# Interface variants of a minibinder against a STAS/SEC14 domain protein

The target was a STAS/SEC14 domain-containing protein from Pirellulaceae, and the sequence used may represent a single domain of it. Its binding site was largely helical and combined hydrophobic side chains with polar and charged ones.

Target sequence: MSAVKFDIIEHPQYVEFITAGDPTEKQWIELLHRIVEELERSGKSRVFVDASNMTTIPDSMVRYRMGIRTGETLSVSARIAVFYPLLKDDNFWETVATNRGALARSGNDRDELLAWLLQDDDRS

Starting minibinder, 72 residues: MTEAERRKEEYEREFREALAQLKQIYENRKKAFKNDPEKVAQIKKTYETYKAELYKNKEKFFREVDEEARRQ

A model of the two together, with the target as the first chain:
Amino acid sequence: MSAVKFDIIEHPQYVEFITAGDPTEKQWIELLHRIVEELERSGKSRVFVDASNMTTIPDSMVRYRMGIRTGETLSVSARIAVFYPLLKDDNFWETVATNRGALARSGNDRDELLAWLLQDDDRS
Amino acid sequence: MTEAERRKEEYEREFREALAQLKQIYENRKKAFKNDPEKVAQIKKTYETYKAELYKNKEKFFREVDEEARRQ
């Protein structure tokens, strides 16, 4: 399937994914699997998803299912930040993913999300 | 069983699982912040908001499935 559109930028401390268009739920799942692959390839544990180009919001069941899938799929050491300004202060995906054990955050402030992503939680 | 009925049954199962998970999240967070009444009130309000949204989206999905079936 070649319909999923995103760019990948590897940074020294994290991997960045930049999405384009409005992915279907299946395409969001494909993105999540690609994130896992890129973290494994790069040896990094931090990913930033730039979803600022989105023009729609997935419905609440899609956001719920993606939260579950994120917690099931990401390594316990992986950390994911999602910059999705259209969601404003809606944190449903983050709430579900975090309840499933993921180190996950979403928000509408790129700098705050990046600061959170790069912090050292385990003091290592 | 019709395709519409199958789609609704599958969605209803997932919806019930989502409600159960949301309730468990709410109970766990309420317990974790039990000594902070203002935070507990925020947690309850958030829970009720997401719960209402799940019900609204289910009703929308069922309506859309029924409309599609009538066109077929």

The site drew on two stretches of the target, one from D59 to E72 and the other from F92 to G101. All structures and binding outcomes described here were predicted by computation, and none came from an experiment.

In helix 1 of the starting binder, Y11 lay against target M61, E14 formed a salt bridge with target R65, A18 and Q21 met target Y64, and I25 rested on target T95 and N99. In helix 2, Y50 contacted target F92, E53 paired with target R63, and L54 and N57 covered target D59 to M61. Each design was made from, and compared with, the best sequence up to that point, called the parent.

## The two binder helices around target Y64 and F92

Design 1 combined A18I in helix 1 with I43A in helix 2 and was expected to reduce affinity greatly. In the parent, A18 sat against target Y64, whereas I43 had no stable contact with the target. The mutant could not be placed reliably on the site. A branched side chain may have crowded Y64, or the loss of I43 may have disturbed the binder itself, but the two effects were not separated.

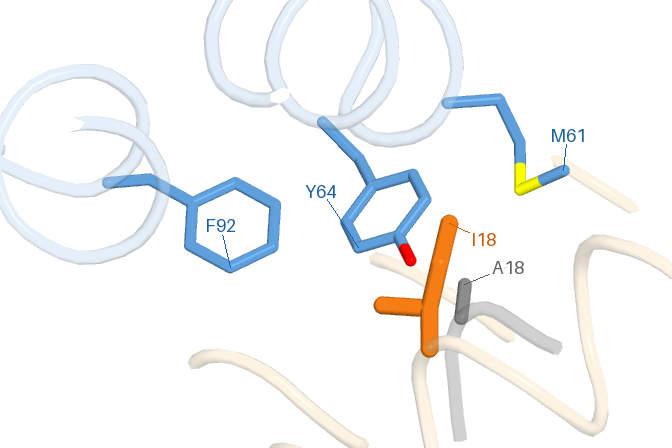
The A18I mutation, with the old side chain in gray, the new one in orange, and target M61, Y64 and F92 in blue. These views use one predicted model apiece and draw its polar contacts as dashes; the text counts only contacts that most of the models share.

Design 2 carried T46N in helix 2 and was expected to enhance affinity. Neither the threonine nor the asparagine touched the target consistently, so the contacts did not explain the gain. T46N was carried forward.

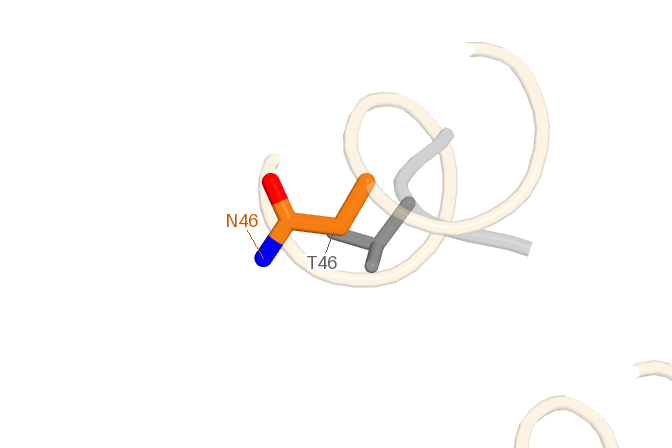
The T46N mutation, with no target residue near enough to be drawn.

Design 3 paired Q21E with Y50I, and a large enhancement of affinity was expected. Binder Q21 had leaned on target Y64, whereas E21 hydrogen-bonded to it and lay against target I68, although near the like charge of target E72. Binder Y50 had rested on target F92, while I50 nestled among Y64, F92, T95, V96 and N99, suggesting that a compact hydrophobic side chain suited this patch.

The binder also shifted. The backbone of its A18 gained a hydrogen bond to target Y64, its R29 bonded to the backbone of target T98, and its I25 moved from target N99 to R100, while its E53 lost the salt bridge to target R63. Neither mutation could be credited alone, and both entered the parent.

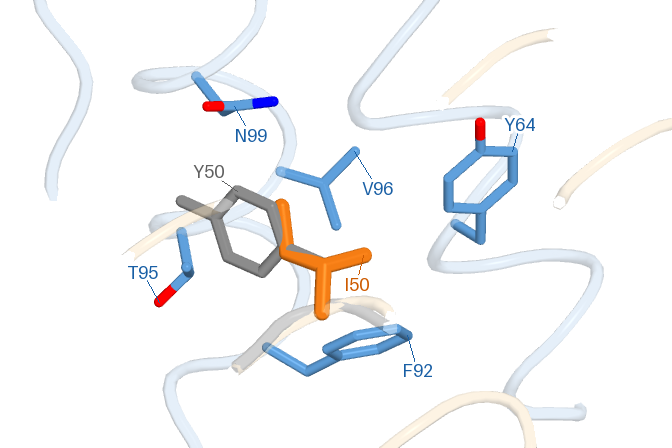
Y50I among target Y64, F92, T95, V96 and N99, with the old binder superimposed on the new pose.

## The surface near target S60, M61 and Y64

With L54Y and N57I, both in helix 2, design 4 was expected to reduce affinity sharply. Binder L54 had contacted target Y64 and F92, and N57 had hydrogen-bonded to target S60. No dependable model of the mutant complex emerged. Added bulk or branching on this face was a possible cause, although the share of each mutation was unknown.

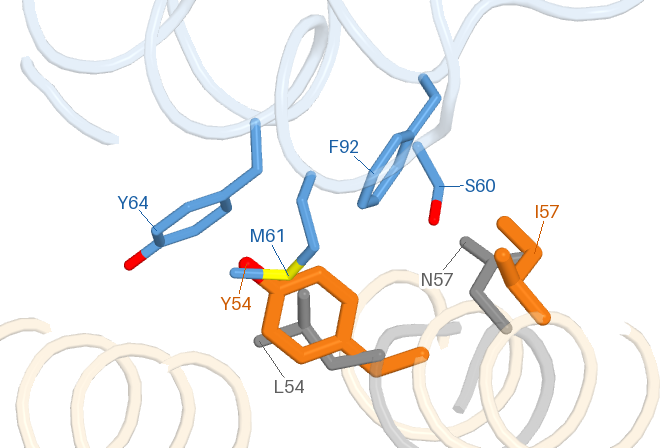
L54Y and N57I beside target S60, M61, Y64 and F92.

Y11W and L22F, both in helix 1, gave design 5 a large expected reduction in affinity. Binder W11 lay on target M61, as the tyrosine had. L22 had only grazed target Y64 and N99, whereas F22 pressed against F92 and T95. The pose shifted, separating binder E21 from target I68 and breaking the bond between the binder's A18 backbone and target Y64. The larger rings may have displaced the helix, but neither was tested alone.

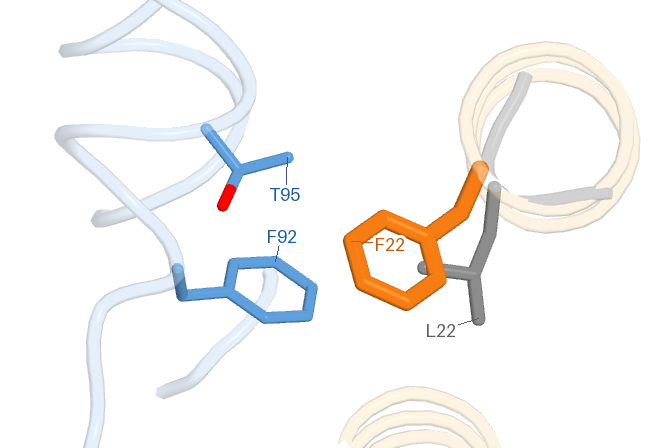
L22F beside target F92 and T95, with the old binder overlaid on the new pose.

In design 6, A18M alone was expected to reduce affinity. The methionine kept the alanine's contacts with target Y64 and also reached M61 and R65. Elsewhere, binder R29 lost its bond to the backbone of target T98, and binder L54 left target F92. The longer side chain apparently gained local contact at the expense of the wider fit, and alanine was retained.

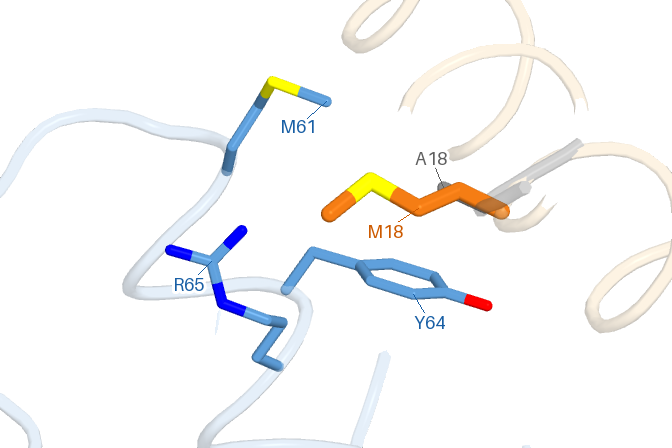
A18M with target M61, Y64 and R65.

Design 7, carrying L54F, was expected to leave affinity about unchanged. The leucine had touched target Y64 and F92, while the phenylalanine met S60, M61 and F92 in a shifted pose. Binder E21 left target I68 but bonded to target N99 and moved away from the charge of target E72. Gains and losses may have balanced, and the parent kept L54.

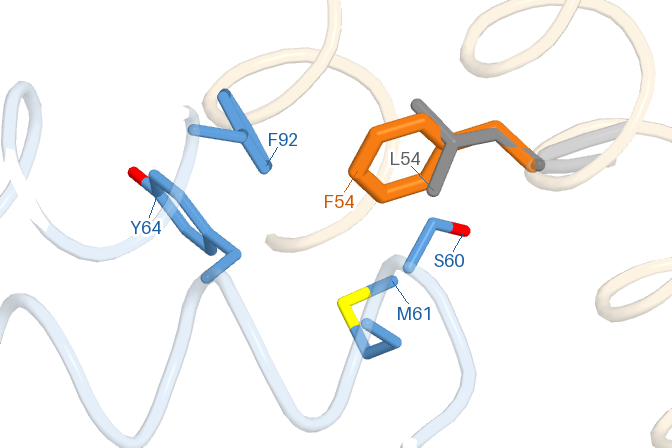
L54F near target S60, M61, Y64 and F92, with the old binder superimposed on the new pose.

## Binder helix 1 opposite target I68, N99 and R100

The E21N mutation of design 8 was expected to reduce affinity substantially. Asparagine preserved the hydrogen bond to target Y64 but no longer reached I68, and binder R29 lost its bond to target T98. Removing the negative charge near target E72 evidently did not compensate, which suggested that the length or the carboxylate of glutamate mattered.

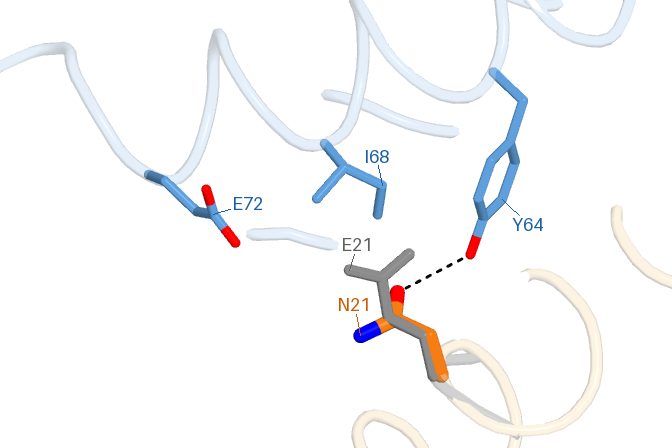
E21N with target Y64, I68 and E72.

For E21M, in design 9, a large reduction in affinity was also expected. Methionine gave up the hydrogen bond to target Y64 and the contact with I68, and instead lay against Y64, V96 and N99 with the binder in a different pose. Length without a polar tip seemed insufficient.

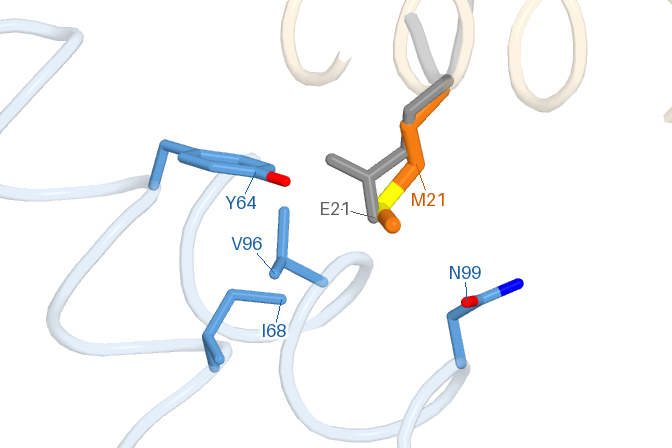
E21M near target Y64, I68, V96 and N99, with the old binder overlaid on the new pose.

Design 10 placed a ring at the same position, E21F, and was expected to reduce affinity greatly. Phenylalanine likewise contacted target Y64, V96 and N99 in an altered pose and could not replace the hydrogen bond. Together, these variants suggested that glutamate helped position the helix by both bonding to target Y64 and reaching I68. E21 stayed in the parent.

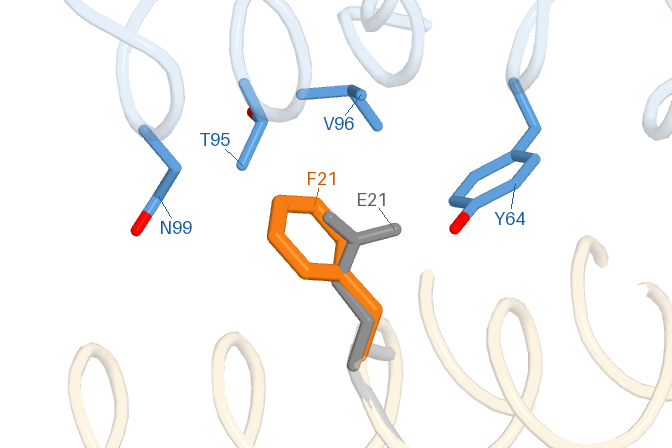
E21F near target Y64, T95, V96 and N99, with the old binder superimposed on the new pose.

Little change in affinity was expected from R29H in design 11. The arginine had hydrogen-bonded to the backbone of target T98 and N99 and rested against N99. Histidine merely brushed target T95, and the binder sat differently. The arginine's bonds thus appeared dispensable in at least one arrangement, but the mutation was not adopted.

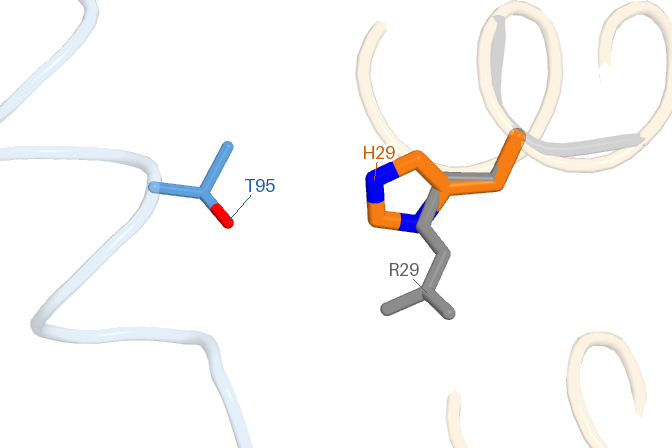
R29H and target T95, with the old binder overlaid on the new pose.

R29L, in design 12, was expected to reduce affinity. The pose again differed, and leucine made no lasting contact in place of the bonds to target T98 and N99. Because histidine had also lost those bonds, their absence was not a full explanation. A polar residue may simply have suited this peripheral position better.

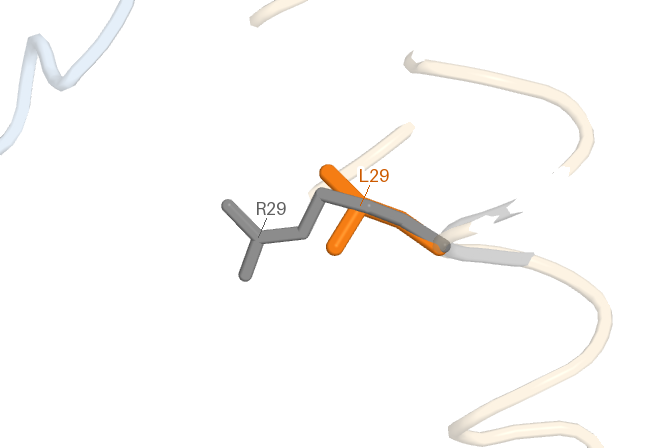
R29L with the old binder superimposed on the new pose and no target residue within drawing range.

Design 13 shortened a side chain through I25A, with an expected reduction in affinity. Isoleucine had lain against target R100, which alanine scarcely reached. Binder E21 gained a salt bridge to R100, but binder R29 lost its bond to target T98 and binder N46 lost a contact it had by then formed with target N99. The isoleucine's bulk probably supported this end of the interface, and it was retained.

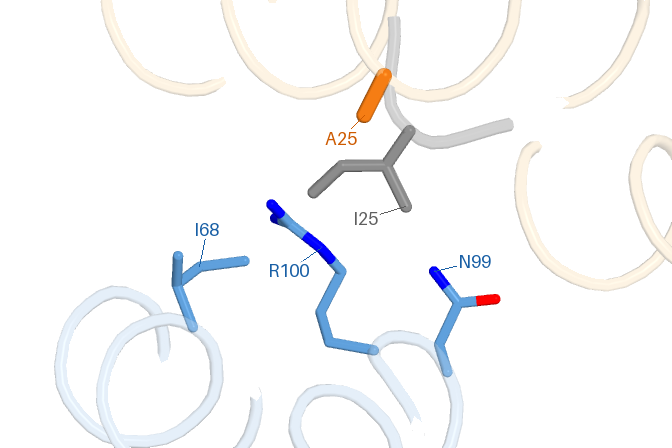
I25A with target I68, N99 and R100.

## The rim and centre of the interface

Design 14 introduced N57A in helix 2 and was expected to enhance affinity. Asparagine had hydrogen-bonded to target S60, whereas alanine only skimmed S60 and M61. Other binder residues engaged this region: E53 bonded to target S60, Y11 bonded to target D59, and F15 settled against target M61. The smaller side chain may have allowed a closer fit here, outweighing the lost contacts of binder R29 with target T98 and binder L54 with target F92. This design became the parent.

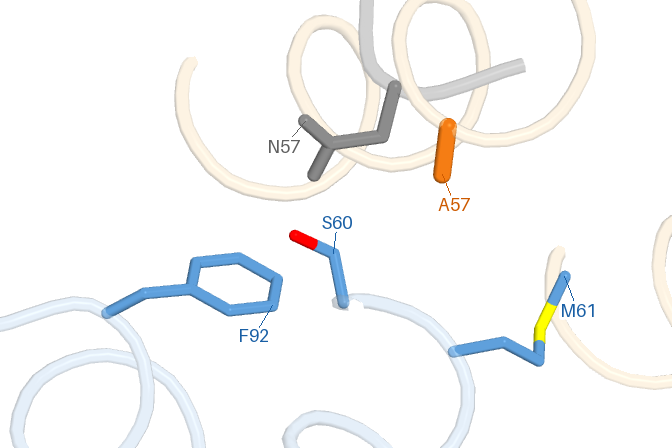
N57A with target S60, M61 and F92.

Together, A18L and E21L in design 15 were expected to reduce affinity severely. Both parent residues had hydrogen-bonded to target Y64, A18 through its backbone and E21 through its side chain. The mutant had no reliably predicted binding mode. The result agreed with the earlier single mutations at these positions but could not be assigned to either one.

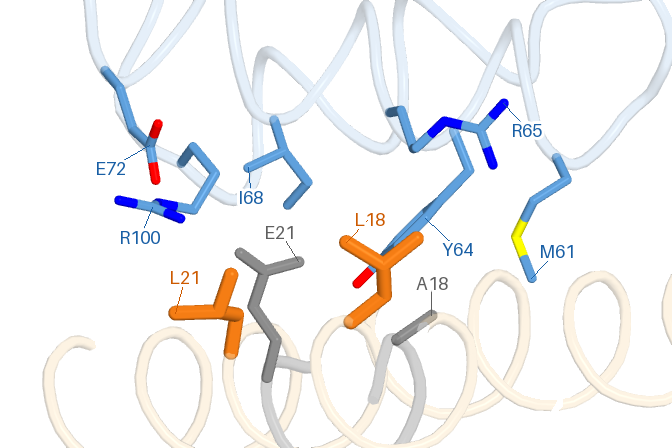
A18L and E21L with target M61, Y64, R65, I68, E72 and R100.

Reduced affinity was expected for I25Y in design 16. Tyrosine kept the contact with target R100, added one with N99 and bonded to the N99 backbone. However, binder E21 came away from target I68, and binder R29 no longer rested on target N99. Given the result for alanine, an intermediate size seemed to fit position 25 best, and I25 remained.

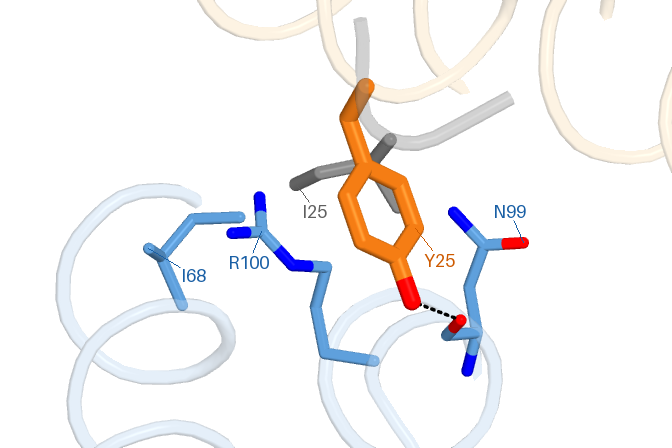
I25Y with target I68, N99 and R100.

Design 17 combined K39T and N46H in helix 2 and was expected to leave affinity essentially unaltered. Binder position 39 made no persistent target contact with either residue. H46 kept the asparagine's contacts with target T95 and N99 and added T98, without evident net benefit for the pair. Neither mutation was kept.

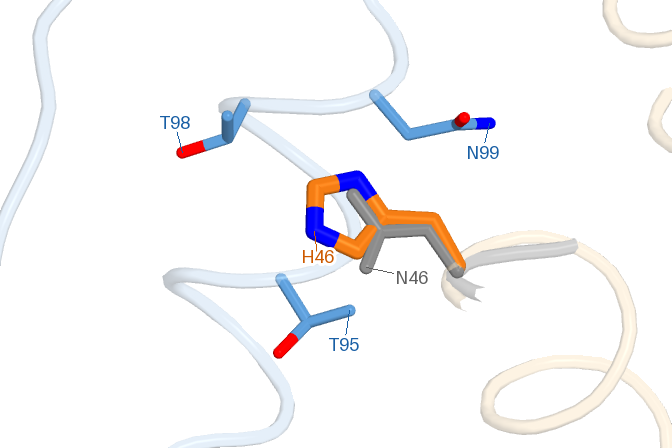
N46H with target T95, T98 and N99.

## The interface as a whole

The best sequence overall was design 14, which carried Q21E, T46N, Y50I and N57A. Its interface was predicted with confidence, and its mutations together were expected to enhance affinity greatly over the starting binder.

Final sequence: MTEAERRKEEYEREFREALAELKQIYENRKKAFKNDPEKVAQIKKNYETIKAELYKAKEKFFREVDEEARRQ

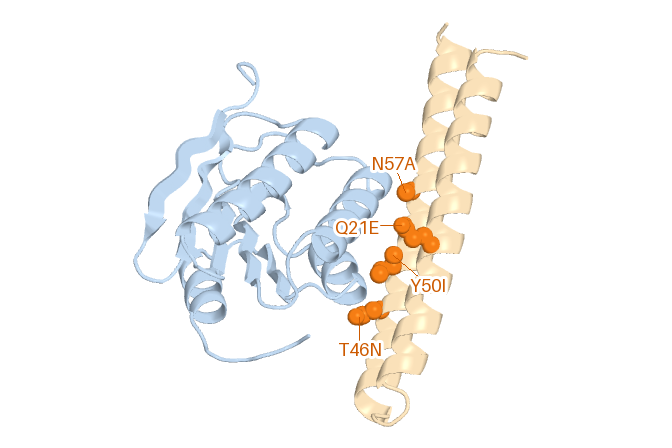
The final complex, with the target in pale blue, the binder in pale orange, and the side chains changed by Q21E, T46N, Y50I and N57A as orange spheres.

The predictions favored a binder organized around target Y64. On helix 1, this meant a small alanine at position 18, a glutamate at 21 that bonded to target Y64 while reaching I68, and a medium-sized hydrophobic residue at 25 against target R100. On helix 2, isoleucine at 50, tested only together with E21, filled the patch around target F92 and V96. Leucine or phenylalanine served at 54, and alanine was preferred to asparagine at 57, beside target S60.

At the rim, the predictions accepted arginine or histidine at binder position 29 and preferred asparagine to threonine at 46. Binder Y11, E14 and F15 covered target D59, M61 and R65, although none was varied alone. The models disfavored enlarging position 18, replacing E21 with a shorter or nonpolar residue, making position 25 much smaller or larger, and placing leucine at 29. They also disfavored the pairs Y11W with L22F and L54Y with N57I. Extra contact at one side chain often brought no predicted benefit when contacts elsewhere were lost.